# Fitting a nanobody to a helical face of an alligator protein

Exposed greasy side chains invite a binder to cover them, but the charged and polar groups beside them need water or a new partner. That is the problem posed by this largely helical site on a Myb/SANT-like DNA-binding domain-containing protein from Alligator mississippiensis.

Target sequence: MSQKAKASSMELTPQEDDTFDACGHNWTQEELEDLINFWSEERIIDRLESRRNKPVYVEIAKGMQVRGHNRDWTQVYCKIKSLRSAFYRAKDANSF

Starting nanobody: EVQLVESGGGLVQAGGSLRLSCVASGIKIRNFFNAWYRQPPGNERDWVATIFLRRIDYADSVKGRFTVSRDNAKNTLYLQMNSLEPEDTATYYCWDYIFQIWGQGTLVTVSS

Predicted structure:
Amino acid sequence: MSQKAKASSMELTPQEDDTFDACGHNWTQEELEDLINFWSEERIIDRLESRRNKPVYVEIAKGMQVRGHNRDWTQVYCKIKSLRSAFYRAKDANSF
Amino acid sequence: EVQLVESGGGLVQAGGSLRLSCVASGIKIRNFFNAWYRQPPGNERDWVATIFLRRIDYADSVKGRFTVSRDNAKNTLYLQMNSLEPEDTATYYCWDYIFQIWGQGTLVTVSS
């Protein structure tokens, strides 16, 4: 068994074949944790439901980039939208 | 490392109540995408409820009887189960969509 030491899955394989997904492929657990932590901040969570929320996605993306994640605001927007959609479809995952 | 641990299961008479707990470690459960599922003996796992941020959704079979809540200070997700019926007998699992991990489950047996 390899050194699954957090798999230190460094970003050594850039998006050579990833030409499709607007959210970006392969969000890591660390990226998802940071995204949700930013989303859940008191000063962020309610602003994402307001009409002027593009600056909020930009703010989240800047925080993500400060933490070393290569995600721009459109990828953040797309992933947040995807997570919201998954919430409503959770009932269809009876087996996981 | 992220873990979810369910507890609070047991034997209860029909019409009774139980509260299940799902304690998280390695993550803050406050705002994570979580769900309760259950697996009746000999059957497939069924969805019970989902909570994400401020939204909660329930399976029709448990609406009005089950309530999901969160205690952020204790990093714990709860499932309050009232008016239990024998068909609620199952192993109940806590699931986190973000990290795609299950707890080990807690058995609830509802006797008629």

All structures and binding effects here are computed, not measured. Numbering runs sequentially along each chain rather than following an antibody scheme. Each candidate is made from the template, meaning the best design so far, by substitution in its binding loops, CDR1 to CDR3.

## p.Asp57Glu and p.Ile98Val

Problem: How do p.Asp57Glu and p.Ile98Val alter the interaction between binder and target?

Solution: The predicted interaction is greatly enhanced. In CDR2, Asp57 only grazes target Phe87, whereas glutamate, one carbon longer, lies against both Phe87 and Tyr88. In CDR3, the smaller Val98 trades target Leu32, Ile36 and Leu83 for Gln29. Binder Trp102 also leaves target Phe96. Better coverage of Phe87 and Tyr88 may help, but neither substitution is tested alone. This candidate becomes the template.

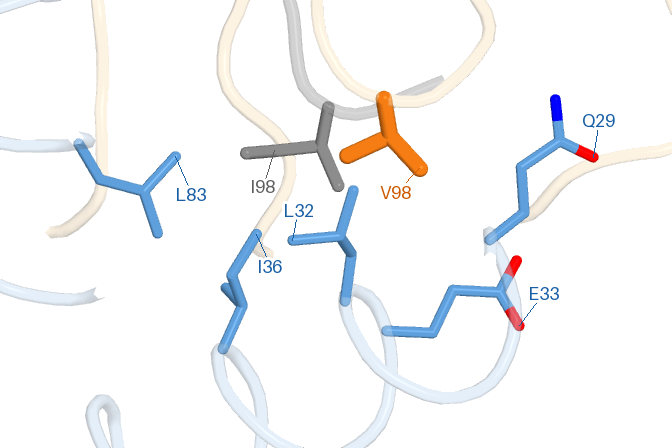
The p.Ile98Val substitution, old side chain gray and new orange, with target Gln29, Leu32, Ile36 and Leu83 in blue. In every panel, a dashed line is a polar contact in that particular model; the discussion ignores those that don't recur across predictions.

## p.Ile56Thr

Problem: Is p.Ile56Thr bad news for binding?

Solution: Yes, predicted binding is worse. Both side chains at this CDR2 position merely brush target Phe87, and binder Trp102 regains target Phe96, so the contacts do not explain the decline. The template keeps Ile56.

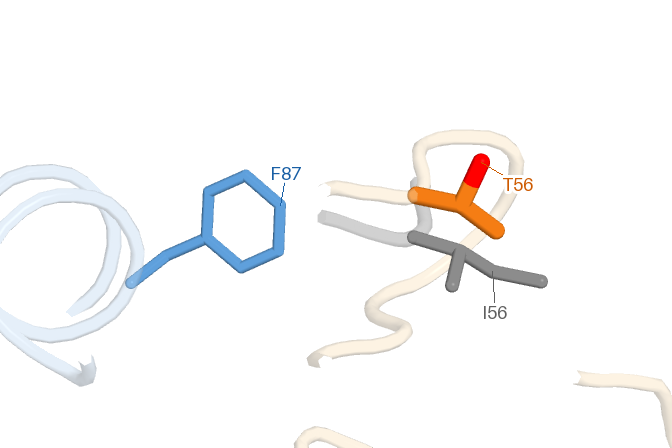
The p.Ile56Thr substitution beside target Phe87.

## p.Ile51His

Problem: Were the binder to carry p.Ile51His, how would it fare relative to the template?

Solution: It is predicted to fare far worse. Neither residue makes much contact with target Phe87, but other contacts rearrange. Binder Phe52 loses target Ile36 and binder Glu57 loses target Phe87, while gains include a salt bridge from binder Arg54 to target Glu42. Isoleucine may support the shape of CDR2 in a way a polar ring cannot. It stays.

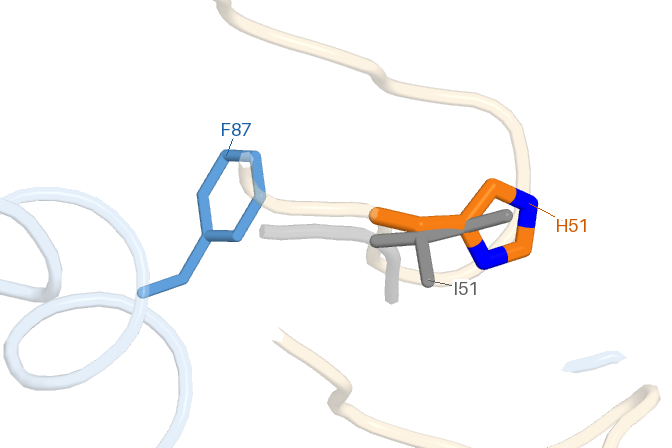
The p.Ile51His substitution with target Phe87.

## p.Arg55Ile

Problem: Can p.Arg55Ile be regarded as beneficial for engaging the target?

Solution: No, it is predicted to be highly detrimental. Arg55 in CDR2 forms a salt bridge with target Glu49, rests on Phe87 and hydrogen-bonds to Tyr88. Isoleucine keeps only a glancing contact with Phe87, and the binder shifts position. A short, branched hydrocarbon seems a poor replacement for a long chain with a positive tip. The template is unchanged.

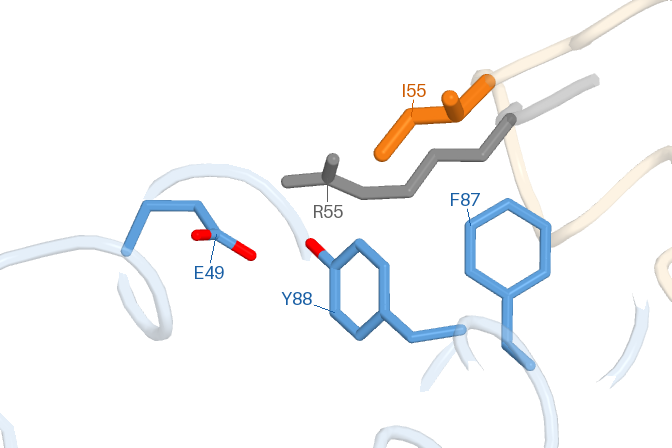
The p.Arg55Ile substitution among target Glu49, Phe87 and Tyr88.

## p.Leu53Tyr and p.Phe99Tyr

Problem: How would p.Leu53Tyr and p.Phe99Tyr change engagement with the target?

Solution: They sharply weaken predicted engagement. In the template, Leu53 of CDR2 nestles against target Trp39, Ser40 and Ile45, while Phe99 of CDR3 meets target Gln29. The candidate cannot be placed reliably, so its contacts are unknown. Tyrosine might crowd the space that leucine fills, but either substitution could be responsible. Neither is kept.

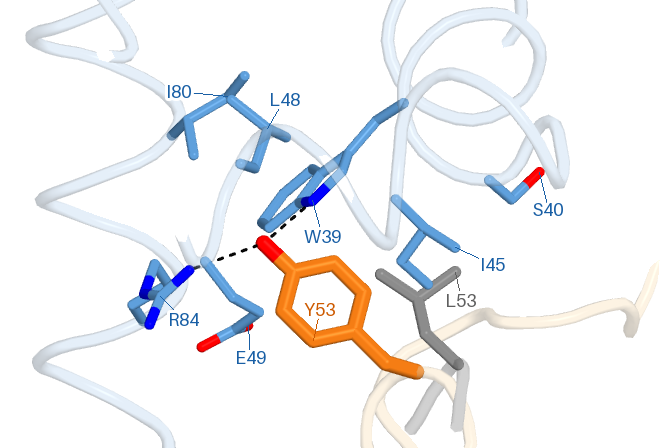
The p.Leu53Tyr substitution with target residues including Trp39, Ser40 and Ile45.

## p.Arg55Lys and p.Phe99His

Problem: Would p.Arg55Lys and p.Phe99His compromise the binder's hold?

Solution: Unlikely; the hold is predicted to tighten. Lys55 still rests on target Phe87, though it lacks arginine's links to Glu49 and Tyr88. His99 keeps contact with target Gln29 and adds packing and a hydrogen bond to Glu33, a bond that a phenyl ring cannot make. Binder Phe32 also gains target Ile36. The new bond may offset those lost, although the two effects cannot be separated. Both substitutions enter the template.

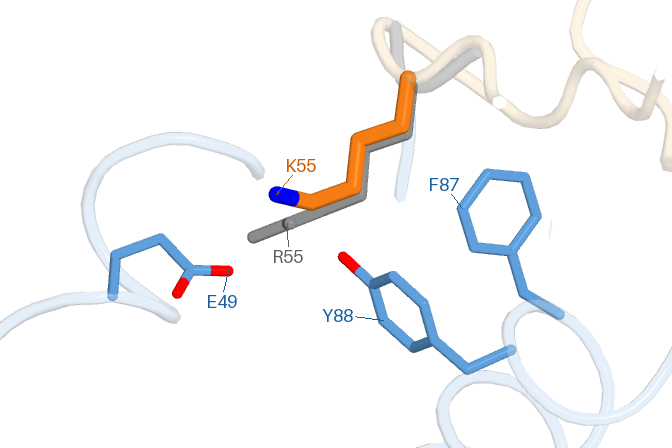
The p.Arg55Lys substitution among target Glu49, Phe87 and Tyr88.

## p.Glu57Gly and p.Val98Leu

Problem: How do p.Glu57Gly and p.Val98Leu alter the interaction?

Solution: The modelled interaction is greatly diminished. Gly57 has no side chain to lay across target Phe87 and Tyr88. Leu98 touches target Leu32, as valine does in the current template, and adds a backbone hydrogen bond to Gln29, but binder His99 loses target Glu33. Either loop could account for the damage, and the template stands.

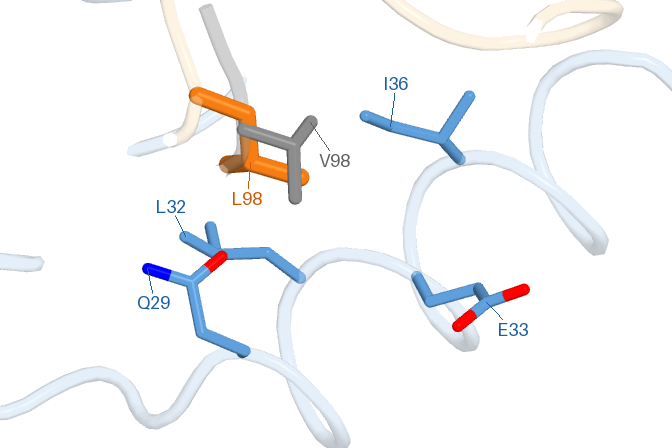
The p.Val98Leu substitution near target Gln29, Leu32, Glu33 and Ile36.

## p.Val98Gly

Problem: Is p.Val98Gly bad news for the binder's grip?

Solution: Yes, the predicted grip is far weaker. Glycine gives up the packing against target Leu32. Its backbone and binder His99 both gain hydrogen bonds to target Gln29, yet His99 again parts from target Glu33. Valine, which is retained, may both cover a greasy spot and position its neighbour.

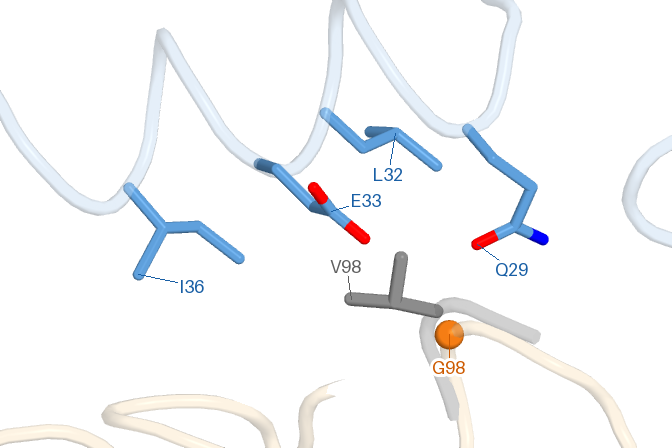
The p.Val98Gly substitution near target Gln29, Leu32, Glu33 and Ile36.

## p.Phe33Ile and p.Leu53Phe

Problem: Were the binder to carry p.Phe33Ile and p.Leu53Phe, how would it compare with the template?

Solution: It is expected to bind far worse. In CDR1, Phe33 covers target Ala86 and Phe87, whereas isoleucine meets Leu83 instead. Phe53 keeps leucine's partners and adds target Ile36, but binder Phe52 loses target Ile36 and Leu83, and binder Arg54 loses target Ile45. Removing one ring may matter, as may crowding CDR2 with another. Both substitutions are dropped.

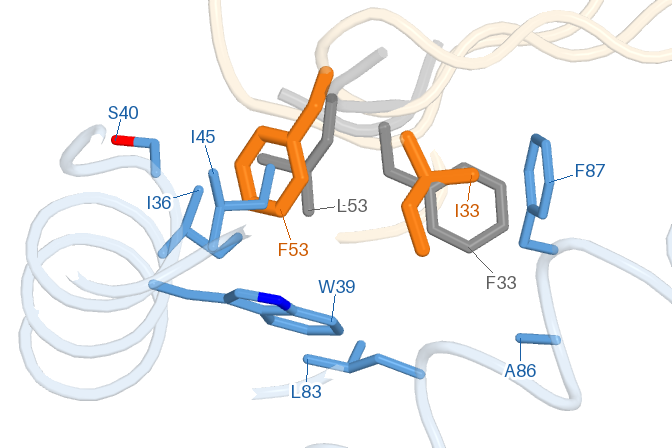
The p.Leu53Phe and p.Phe33Ile substitutions with target Ile36, Trp39, Ile45, Leu83, Ala86 and Phe87.

## p.Thr50Ile

Problem: Can p.Thr50Ile be considered beneficial for engagement?

Solution: No, its computed effect is detrimental. Isoleucine preserves this CDR2 position's contacts with target Phe87 and Ala90 and adds Lys91. Binder Glu57 gains a salt bridge to that lysine but leaves target Tyr88, while binder Trp47 bonds to the lysine's backbone and leaves target Ala90. Exposed polar links may be worth less than the packing they replace. Thr50 stays.

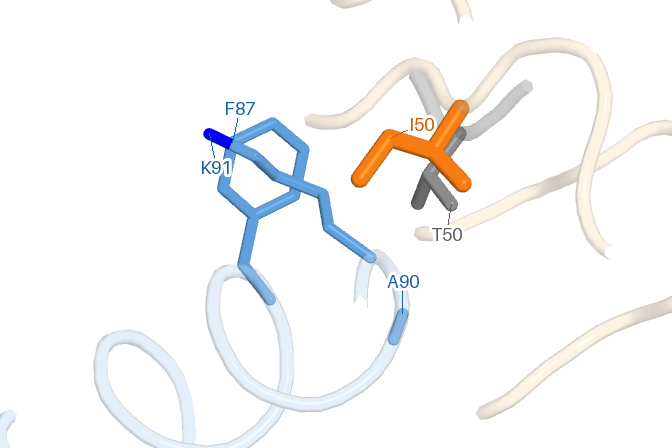
The p.Thr50Ile substitution beside target Phe87, Ala90 and Lys91.

## p.Ile56Pro

Problem: How would p.Ile56Pro change the binder's engagement?

Solution: It weakens modelled engagement. The marginal contact with target Phe87 disappears and the binder settles differently. Its Phe33 leaves target Ala86 and meets Ile36 and Trp39, and its framework Tyr37 switches its hydrogen bond from the backbone of target Ala90 to that of Lys91. Proline restricts the backbone and may reshape CDR2. The template is unchanged.

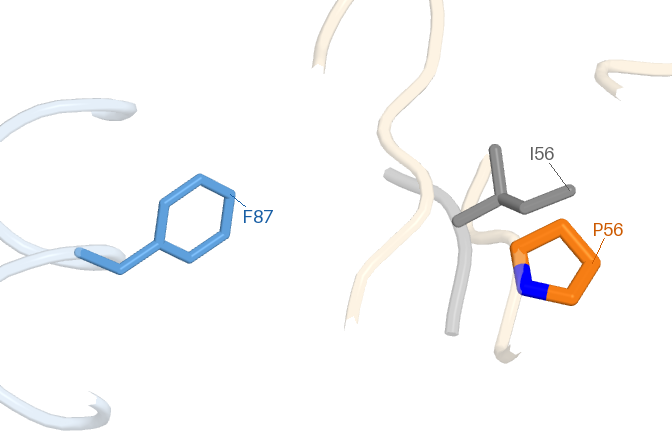
The p.Ile56Pro substitution with target Phe87.

## p.Phe32Thr and p.Phe33Ser

Problem: Would p.Phe32Thr and p.Phe33Ser compromise the hold on the target?

Solution: Yes, the predicted hold suffers severely. Binder Phe32 lies against target Glu33 and Ile36, while threonine scarcely reaches Ile36. Ser33 finds no stable partner, abandoning target Ala86 and Phe87, and CDR2 loses packing too. These small polar residues probably leave hydrophobic surface uncovered, though their shares of the loss are unknown. Neither goes forward.

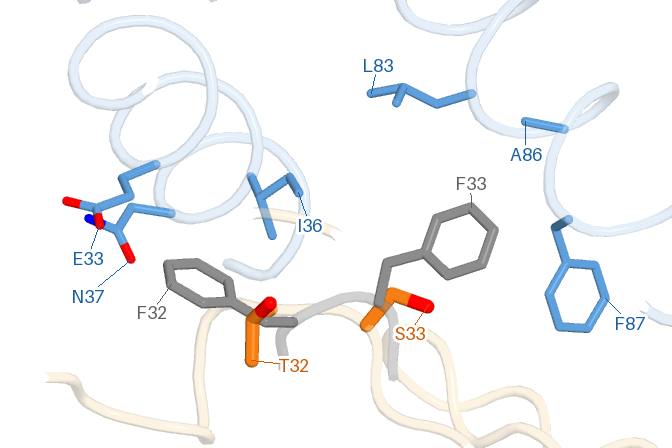
The p.Phe33Ser and p.Phe32Thr substitutions with target Glu33, Ile36, Ala86 and Phe87.

## p.Phe32Asp and p.Arg54Phe

Problem: How do p.Phe32Asp and p.Arg54Phe alter the interaction?

Solution: The predicted interaction is diminished. Asp32 loses the packing against target Glu33 and only skims Ile36. In CDR2, Phe54 retains contact with target Ile45 but cannot reproduce arginine's salt bridge to Asp46. Both substitutions make the binder more negative near acidic target residues, a plausible penalty. The template stands.

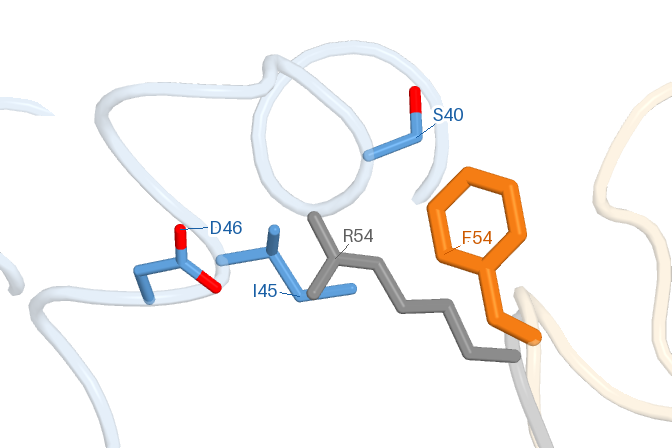
The p.Arg54Phe substitution near target Ser40, Ile45 and Asp46.

## p.Phe32Arg

Problem: Is p.Phe32Arg bad news for binding?

Solution: No, it is good news: predicted binding improves. Arg32 gives up the ring's packing against target Glu33, keeps Ile36 and adds a hydrogen bond to Asn37. Its long hydrocarbon stem and polar tip seem to suit this boundary between greasy and polar surface, which the shorter threonine and aspartate hardly reach. This candidate becomes the template.

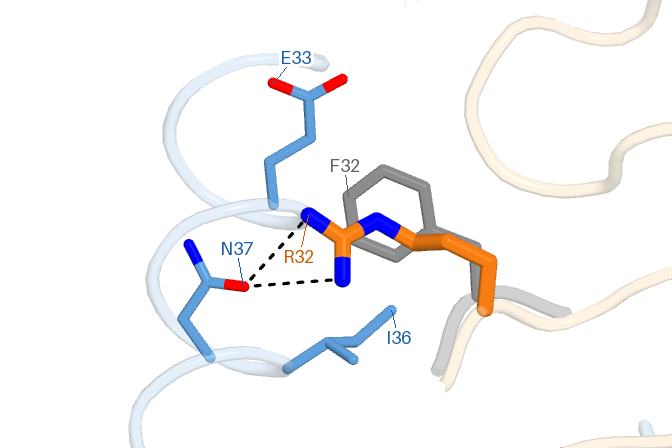
The p.Phe32Arg substitution beside target Glu33, Ile36 and Asn37.

## p.Asn31Tyr and p.Phe33Tyr

Problem: Were the binder to carry p.Asn31Tyr and p.Phe33Tyr, how would it fare?

Solution: It is predicted to fare far worse than the template. In CDR1, Tyr31 touches target Ser40 without asparagine's hydrogen bond. Tyr33 stays on target Phe87 and bonds to the backbone of Ala86 and Phe87. However, binder Arg32 loses target Ile36 and Asn37, and binder Tyr37 loses its bond to target Ala90. The added bulk may displace these neighbours, and neither substitution is kept.

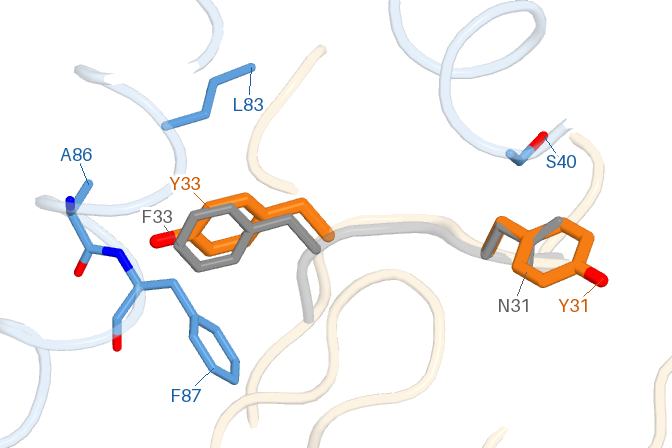
The p.Phe33Tyr and p.Asn31Tyr substitutions with target Ser40, Leu83, Ala86 and Phe87.

## p.Asn31Arg and p.Glu57Leu

Problem: Can p.Asn31Arg and p.Glu57Leu be regarded as beneficial?

Solution: No, they are predicted to be strongly detrimental. Arg31 still contacts target Ser40, now bonding to its backbone, and Leu57 covers target Phe87 and Tyr88 as glutamate does. Binder Arg32 again loses both partners. This recurrence suggests that a large residue at binder position 31 disturbs CDR1, although losing glutamate's charge may also matter. The template is retained.

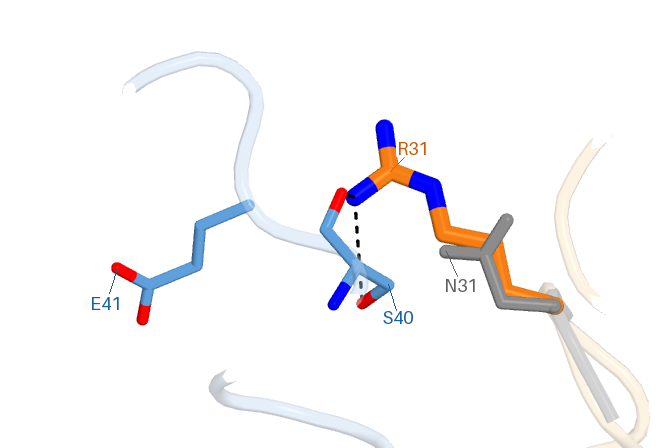
The p.Asn31Arg substitution near target Ser40 and Glu41.

## What this target wants from a binder

The best design is the p.Phe32Arg candidate, which also carries p.Arg55Lys, p.Glu57 in place of aspartate, p.Ile98Val and p.Phe99His. Its interface is modelled with confidence, and its predicted binding is far better than the starting nanobody's.

Final sequence: EVQLVESGGGLVQAGGSLRLSCVASGIKIRNRFNAWYRQPPGNERDWVATIFLRKIEYADSVKGRFTVSRDNAKNTLYLQMNSLEPEDTATYYCWDYVHQIWGQGTLVTVSS

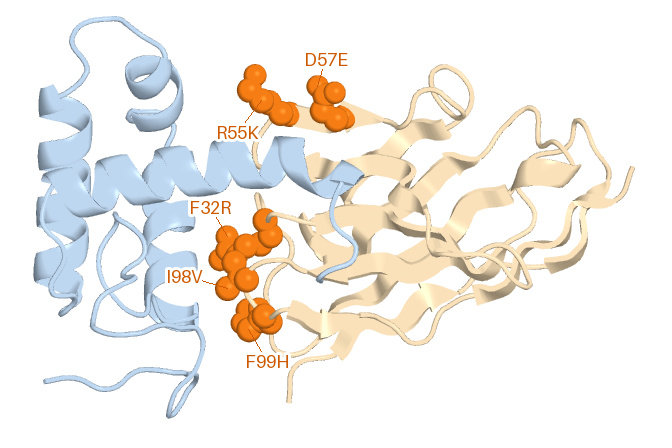
The final complex, target pale blue and binder pale orange, with side chains that differ from the start as orange spheres.

The predictions favor a hydrophobic core built around target Phe87 and Ile36. Binder Phe33, Thr50 and Phe52 cover the former, with Phe52 reaching both, while binder Leu53 fits against target Trp39 and Ile45. The binder's framework Tyr37 and Trp47 meet target Ala90, and its Trp95 and Tyr97 cover target Phe96.

Around that core, they favor side chains that pack while carrying a polar group. Binder Asn31, Arg32, Arg54 and His99 bond to target Ser40, Asn37, Asp46 and Glu33, respectively. A long, positive side chain appears to suit binder position 55, glutamate position 57 and compact valine position 98, though several of these preferences rest on paired substitutions.

The predictions argue against stripping side chains to glycine, enlarging binder positions 31, 50 and 53, or replacing Phe33. They also favor keeping binder Ile51 and Ile56, which hardly meet the target yet may support CDR2. A new hydrogen bond seems a poor bargain here when it costs neighbouring residues their packing.